Editing a minibinder against an actinomycete STAS domain-containing protein

The target is a STAS domain-containing protein from Actinomycetes, and the sequence used here may be one domain of it.

Target sequence: MTENSLTVPAYNPAIGVVAPAEGGTVTVEIVDGSVEIFGDSAGLRDLARMCLALADPRAPDGAHIHLDAGINPLDHGSASLMLARHSLPPTP

The site consists mostly of loops, along with a short stretch of strand. A 90-residue minibinder meets it chiefly through its second and third helices.

Starting binder sequence: NIENPLTDDKEEVQEVARRLEEYKAGLARGDPDPETEAYANELFKYVPYRYGGLSDPEGFDIKTLSDEDIQLSAAFAEQLIDRALEYLAQ

A model of the two together, with the target as the first chain:
């Protein structure tokens, strides 16, 4: 497959939010309160797949992905990252 | 909560791969070893829990999954393991 497109499995509540990985590298740095994200092509696509999987309309509010430094796609020197979906919480 | 089994030690990640294959072999025989099944249960919790889509991680029980869902979870676990090993080889 050589097209510039991304595919992720449809949300399945029995197995949760999952995204295929190409095995790229991403580094997250926090500089003066700003988040800087650097990645090779595969790493940026891996991150994009995670965002796409979370964006599935069928995924529950509050679904999230924890990315630990040193584990695909985050490089050993990276800050950890959490990607989460939510609507605004309802007012009680 | 399970600690991340995909460490920065290649031999440890290779062991995760071996244990997943042992579980799959047991499933194919219809007789998964209980210790291997317990390990797979924790590994499969990590895959969806890492992505945060599992609504009840404490209640997760691999024995209640359909065969199709087991195969999908194993395939995603294998993918994560393969990518970790490729990363460590660089």
């Amino acid at each position: 497959m050589t097209e510039n497109s991304l595919t992720v499995p449809a949300y399945n509540p029995a197995i949760g939010v999952v995204a295929p990985a190409e095995g790229g590298t991403v580094t997250v740095e926090i500089v003066d309160g700003s988040v800087e994200i650097f990645g090779d092509s595969a790493g940026l696509r891996d991150l994009a797949r995670m965002c796409l999987a979370l964006a599935d309309p069928r995924a529950p509010d509050g679904a999230h992905i924890h990315l630990d430094a040193g584990i695909n796609p985050l490089d050993h020197g990276s800050a950890s990252l959490m990607l989460a979906r939510h609507s605004l919480p309802p007012t009680p | 909560n399970i600690e991340n089994p995909l460490t920065d030690d290649k031999e440890e990640v290779q062991e995760v791969a071996r244990r997943l294959e042992e579980y799959k072999a047991g499933l194919a025989r219809g007789d998964p070893d209980p210790e291997t099944e317990a390990y797979a249960n924790e590994l499969f919790k990590y895959v969806p829990y890492r992505y945060g889509g599992l609504s009840d991680p404490e209640g997760f029980d691999i024995k209640t999954l359909s065969d199709e869902d087991i195969q999908l979870s194993a395939a995603f676990a294998e993918q994560l393991i393969d990518r970790a090993l490729e990363y460590l080889a660089q």

On the target, the site takes in a largely nonpolar loop from Tyr11 to Ala21, the strand from Ala63 to His66, and a loop from Asp68 to His76. All structures and effects on binding are computed rather than measured, and they may be mistaken. Target residues are labelled as such, and all others belong to the binder. The parent is the best design so far.

1. With p.Phe76Ser/p.Tyr87Ser, predicted affinity is about unchanged, and the starting design remains the parent. Both edits remove rings from helix 3. Phe76 rests against target Val18 and Pro20, whereas serine only grazes the valine. Ser87 trades tyrosine's packing against target Gly70 and His76 for hydrogen bonds with those residues and target Asn72. Glu86 also bonds to that asparagine, and Leu65 reaches target Ala14. These gains may offset the lost packing.

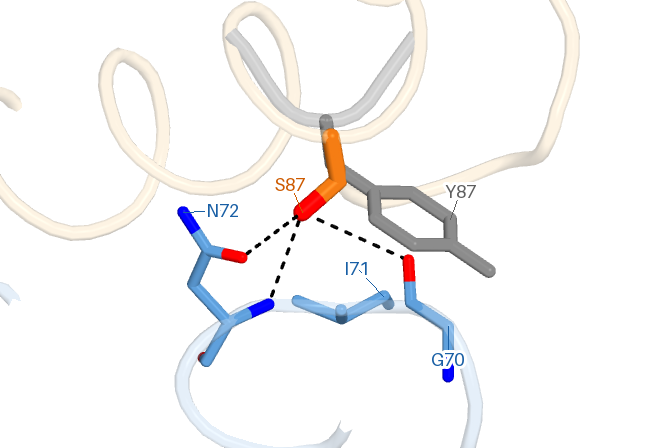
Close-up of p.Tyr87Ser near target Gly70, Ile71 and Asn72, with the old binder laid onto the new pose, the old side chain gray, the new one orange and target residues blue. In every panel, a dashed line is a polar contact in that particular model; the text counts only contacts that most of the models share.

2. The pair p.Gly52Ala/p.Ser55Val lowers predicted affinity and is dropped. In the parent, Gly52 at the end of helix 2 makes a backbone-to-backbone hydrogen bond with target His64, while Ser55 in the following loop has no lasting contact. The variant cannot be placed reliably on the target, so its contacts offer no explanation, and either edit could be responsible.

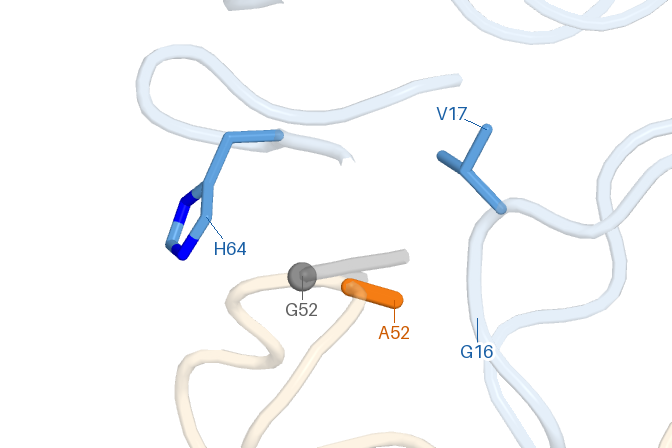
The p.Gly52Ala edit beside target Gly16, Val17 and His64.

3. The modelled interface deteriorates with p.Val47Lys, and the parent stands. Val47 in helix 2 only brushes target Val18, and the lysine variant has no dependable binding geometry. So small a contact explains little. A long, charged side chain may be unwelcome near this nonpolar patch, or may disturb the binder itself.

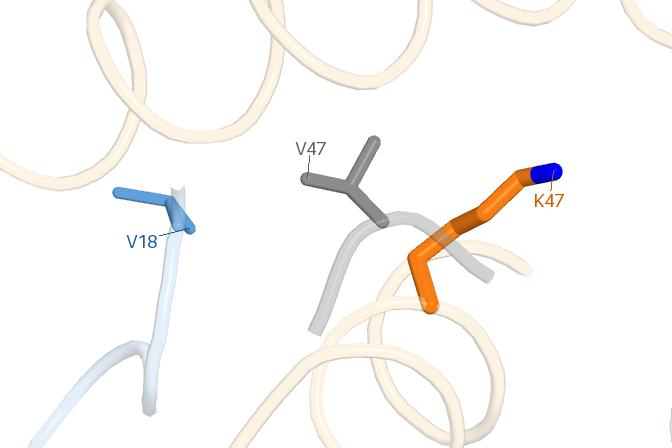
The p.Val47Lys edit with target Val18.

4. Predicted affinity is lower for p.Gly52Leu, which is set aside. The parent's backbone bond to target His64 gives way to an uncertain arrangement of the two chains. Such bonds require a close approach, and a branched leucine plausibly takes more room than this spot offers.

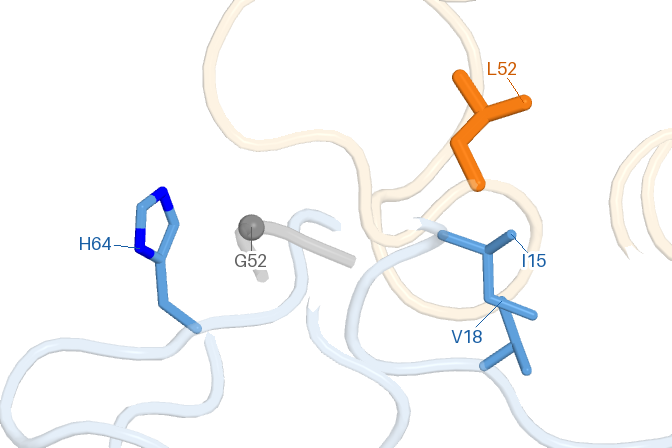
The p.Gly52Leu variant laid onto the parent's pose, near target Ile15, Val18 and His64.

5. Under p.Pro48Ser/p.Gly53Met the modelled interface deteriorates, and neither edit is kept. Pro48 in helix 2 lies against target Ile15, and the backbone of loop residue Gly53 hydrogen-bonds to target Tyr11. The variant has no trustworthy placement. Serine offers less nonpolar surface and methionine may crowd the loop, but their effects cannot be separated.

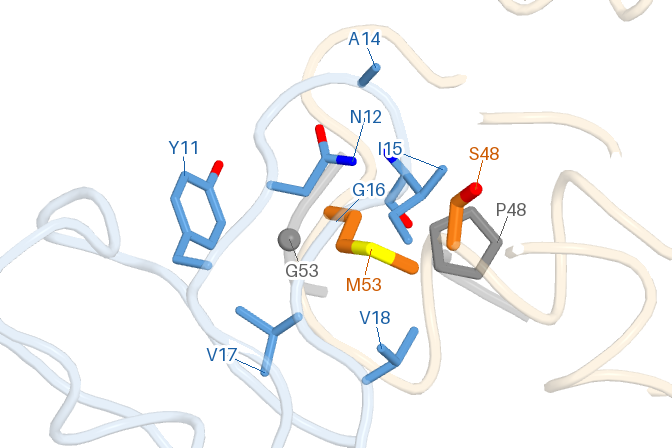
The p.Pro48Ser/p.Gly53Met variant on the parent's pose, with target residues including Tyr11, Asn12 and Ile15.

6. The edit p.Phe76Gln gives lower predicted affinity, so phenylalanine stays. A polar amide replaces the ring that covers target Val18 and Pro20, and the binding mode becomes uncertain. Glutamine probably suits this nonpolar patch poorly. Serine is tolerated here in trial 1, perhaps because it is smaller or because the accompanying edit compensates.

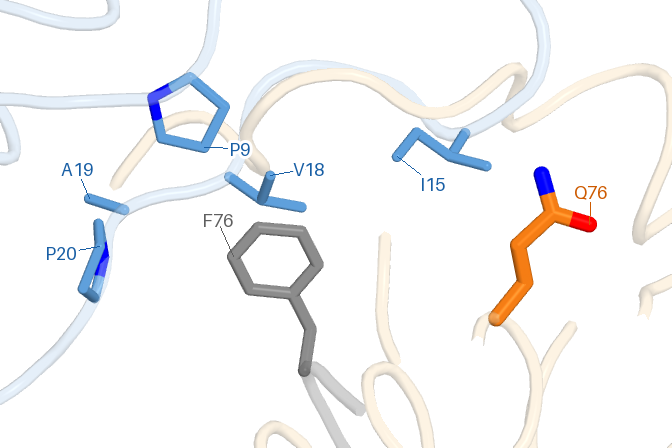
The p.Phe76Gln variant on the parent's pose, near target Val18, Ala19 and Pro20.

7. Predicted affinity is lower with p.Gln79Phe/p.Arg83Ile, and the parent is retained. On helix 3, Gln79 touches target Ala21 and hydrogen-bonds to its backbone, while Arg83 leans on target Asn72. No reliable complex emerges for the variant. Neither new side chain can donate a hydrogen bond, which may be a drawback opposite loops with exposed backbone groups.

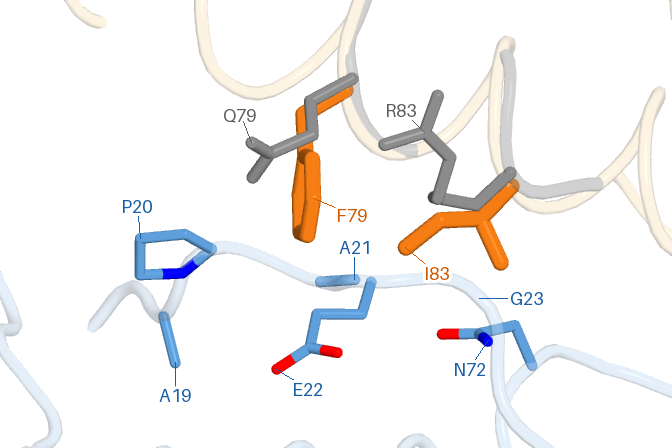
The p.Gln79Phe/p.Arg83Ile variant on the parent's pose, with target Pro20, Ala21 and Asn72 among the residues drawn.

8. With p.Gly52Arg, the modelled interface deteriorates and the edit is discarded. Glycine's backbone bond to target His64 is again replaced by an ill-defined placement. Since charged arginine and nonpolar leucine both fare poorly here, bulk seems a likelier cause than polarity.

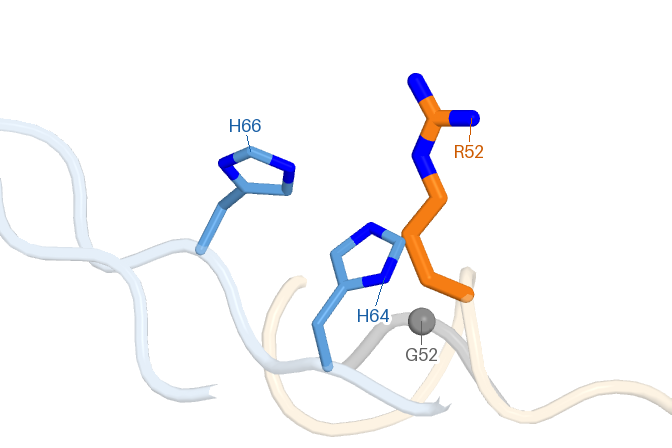
The p.Gly52Arg edit beside target His64 and His66.

9. The combination p.Arg50Leu/p.Asp69Tyr has lower predicted affinity and is not carried forward. Arg50 in helix 2 pairs its backbone with that of target His66. Asp69 in helix 3 hydrogen-bonds to target Asn12 and contacts target Ile15. The variant's position is unresolved. Losing aspartate's polar contact may matter, but the pair removes two charges at once, and neither edit can be singled out.

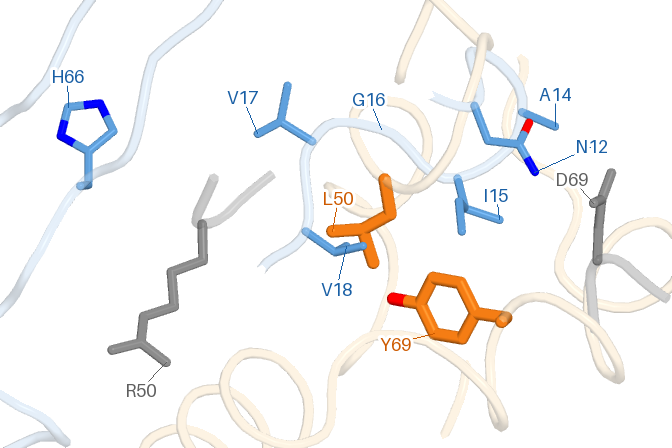
The p.Arg50Leu/p.Asp69Tyr variant on the parent's pose, with target residues including Asn12, Ile15 and His66.

10. Predicted affinity is much higher with p.Pro48Leu, and this variant becomes the parent. Leucine sits against target Ile15, as proline does, but its neighbours in helix 2 change their contacts. Tyr49 now meets target His64, and Tyr51 lies against target His66 and hydrogen-bonds to target Asp68. Gly52 loses its backbone bond to target His64. Leucine offers more nonpolar surface and removes proline's backbone constraint, which may let this segment settle better along the target strand.

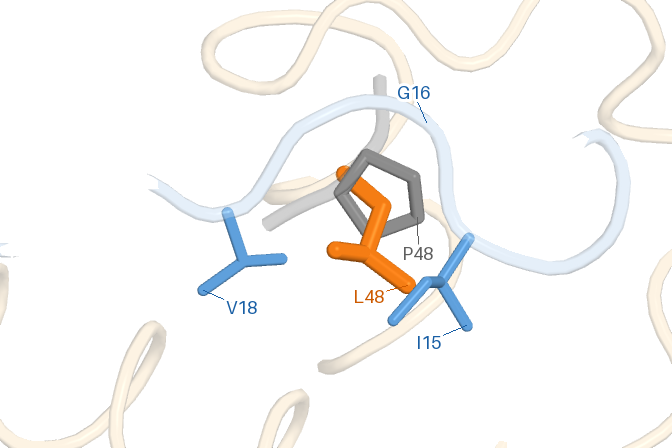
The p.Pro48Leu edit beside target Ile15, Gly16 and Val18.

11. The modelled interface deteriorates sharply with p.Tyr51Glu/p.Phe60Gln, and both edits are dropped. In the parent, Tyr51 fits against target His66, Asp68 and Ile71 and bonds to the aspartate. Loop residue Phe60 only skims target Ala14 and Ile15. The variant cannot be positioned with confidence. Glutamate removes the ring and would bring a negative charge near target Asp68, a plausible cause, though losing Phe60 could also unsettle the binder's loop.

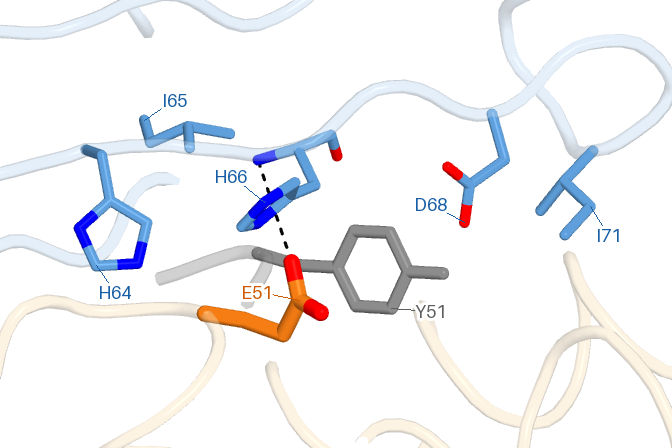
The p.Tyr51Glu edit with target residues including His66, Asp68 and Ile71.

12. For p.Tyr87Ile/p.Leu88His, predicted affinity is much lower, leaving the parent in place. Near the end of helix 3, Ile87 keeps tyrosine's contacts with target Gly70 and His76, and position 88 has no consistent target contact before or after. Further back, Gln79 loses its packing against target Ala21, and Arg83 its bond to the backbone of target Gly24. The local contacts do not explain so large a drop, but the distant losses suggest a shifted helix.

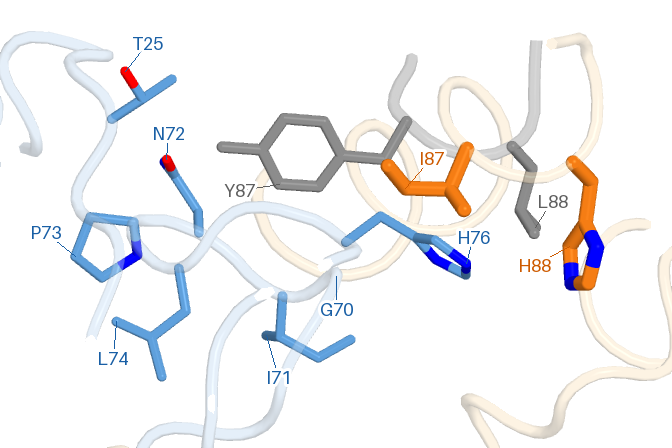
The p.Tyr87Ile/p.Leu88His edits with target residues including Gly70, Asn72 and His76.

13. The edit p.Asp69Phe makes predicted affinity far lower and is rejected. The ring contacts target Ile15 and Val18 but cannot make aspartate's hydrogen bond to target Asn12. Gly53 also loses its bond to target Tyr11, while Leu72 and Gln79 lose their packing against target Ile15 and Ala21, respectively. The added nonpolar bulk appears to cost both a polar anchor and the fit around it.

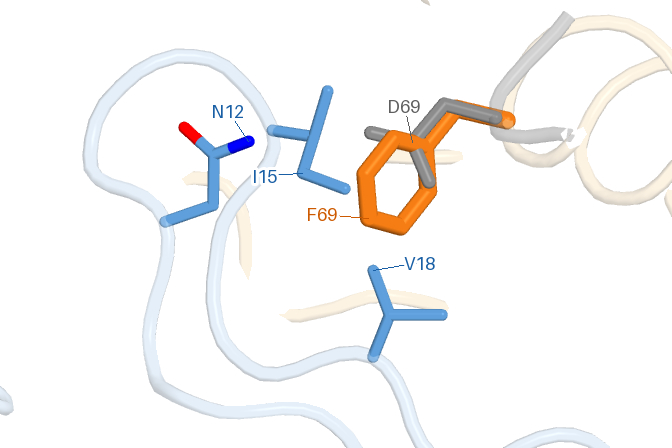
The p.Asp69Phe edit near target Asn12, Ile15 and Val18, with the old binder laid onto the new pose.

14. With p.Gly52Ala/p.Ala84Arg, the modelled interface improves, and both edits join Leu48 in the new parent. Ala52 keeps the backbone bond to target Val17 that glycine makes in the outgoing parent. On helix 3, Ala84 hardly reaches target Gly70, whereas arginine bonds to the backbone of target Ala69 and lies along target Ile71. Arg83 gains a bond to the backbone of target Asn72, and Tyr87 meets target Ala69, though Tyr51 loses its packing against target Asp68. The new contacts point toward arginine, but this trial does not separate the edits. Alanine also appears in trial 2, so its acceptability at 52 may depend on the parent or the accompanying edit.

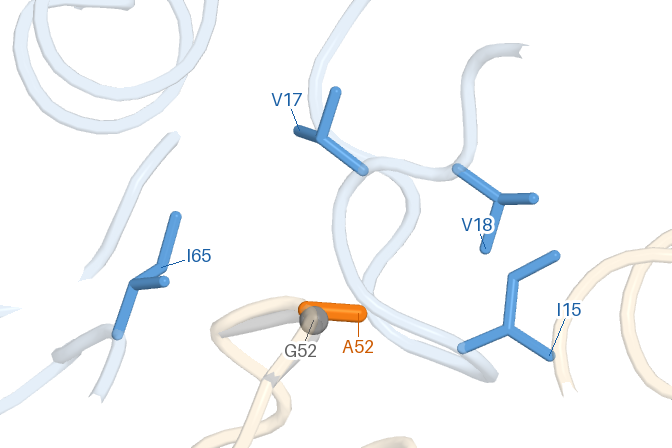
The p.Gly52Ala edit among target Ile15, Val17, Val18 and Ile65.

15. Predicted affinity is lower after p.Arg84Gln, so arginine stays. Glutamine makes only glancing contact with target Gly70 and Ile71 and lacks the bond to target Ala69. Leu80 and Arg83 lose their packing against target Ile71, and Arg83 now rests against target Asn72 without bonding to its backbone. A new bond from Tyr87 to target His76 does not make up the difference. This single edit supports a contribution from Arg84, probably through its reach and its hydrogen-bonding tip.

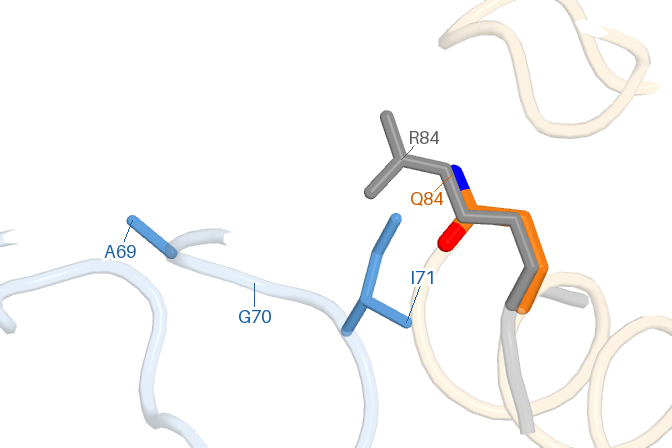
The p.Arg84Gln edit beside target Ala69, Gly70 and Ile71.

16. The modelled interface deteriorates with p.Tyr49Gln/p.Gly53Ser, and the parent holds. Gln49 retains little of tyrosine's contact with target His64. Ser53 keeps the bond to target Tyr11 but loses glycine's backbone pairing with target His64. Ser55 gains bonds to target Tyr11 and Tyr51 regains packing against target Asp68, while Leu80, Arg83 and Tyr87 lose contacts with the target's Ala69 to Asn72 stretch. Both edits loosen the hold on the same histidine, so either may contribute.

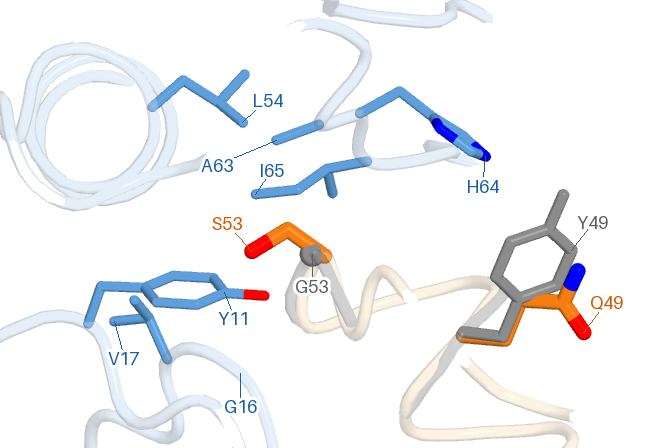
The p.Tyr49Gln/p.Gly53Ser edits with target residues including Tyr11, Ala63 and His64.

17. The edit p.Gln90Ser leaves predicted affinity about level and is not adopted. The binder's last residue exchanges packing against target His76 for a hydrogen bond to it. The two contacts may be of similar value, or this chain end may contribute little.

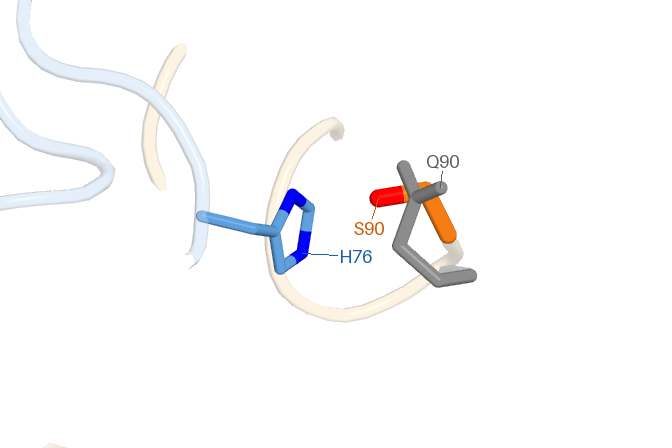
The p.Gln90Ser edit beside target His76.

18. With p.Leu54Tyr, the modelled interface is about as good as before, and the parent is kept. Leu54, in the loop after helix 2, contacts target Ile15, while tyrosine also spreads over target Pro13 and Ala14. The wider coverage brings no clear predicted benefit, and the contacts do not show why.

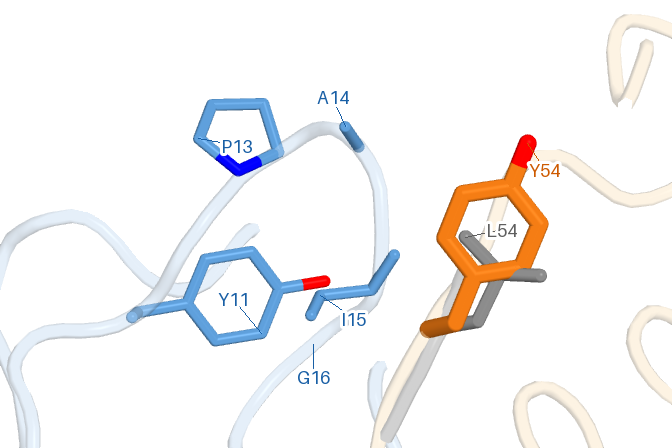
The p.Leu54Tyr edit with target residues including Pro13, Ala14 and Ile15.

The best design overall comes from trial 14 and carries p.Pro48Leu/p.Gly52Ala/p.Ala84Arg. Its predicted affinity is much higher than that of the starting design, and its interface is modelled with confidence.

Final binder sequence: NIENPLTDDKEEVQEVARRLEEYKAGLARGDPDPETEAYANELFKYVLYRYAGLSDPEGFDIKTLSDEDIQLSAAFAEQLIDRRLEYLAQ

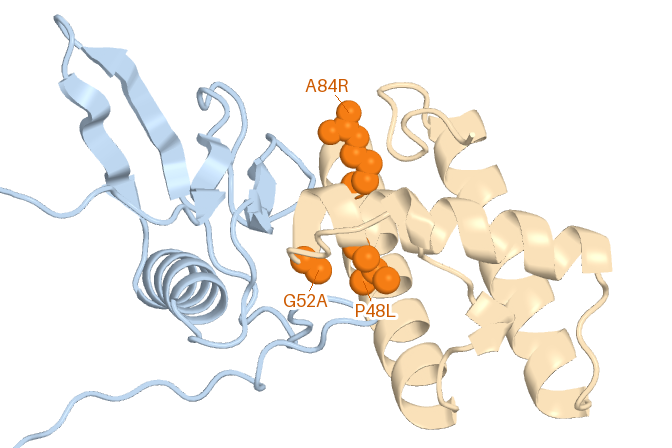
The whole final complex, with the target pale blue, the binder pale orange and the side chains that differ from the start shown as orange spheres.

The predictions favor a binder that covers target Ile15 and Val18 with nonpolar side chains. Leucine at 48 is the clearest single gain. Leu54, Leu65 and Leu72 join it around the isoleucine, and Phe76 covers the valine. Beside this patch, a small polar aspartate at 69, bonded to target Asn12, is strongly preferred to phenylalanine.

Along the target strand, they favor close backbone pairing through Arg50 and Gly53, with aromatic Tyr49 against target His64 and Tyr51 reaching target His66, Asp68 and Ile71. Position 52 is best kept small. Opposite the target loops, helix 3 does best with long hydrogen-bond donors that reach backbone groups, namely Gln79, Arg83 and Arg84, with Tyr87 alongside. Of these, only Arg84 is tested on its own.

The changes to avoid, on these predictions, are bulk at 52, an aromatic ring at 69, lysine at 47, and a lone glutamine substitution at 76 or 84. Paired edits also caution against an acid at 51 and nonpolar replacements at 79 and 83. Positions 54 and 90 tolerate the alternatives tried, without a predicted gain.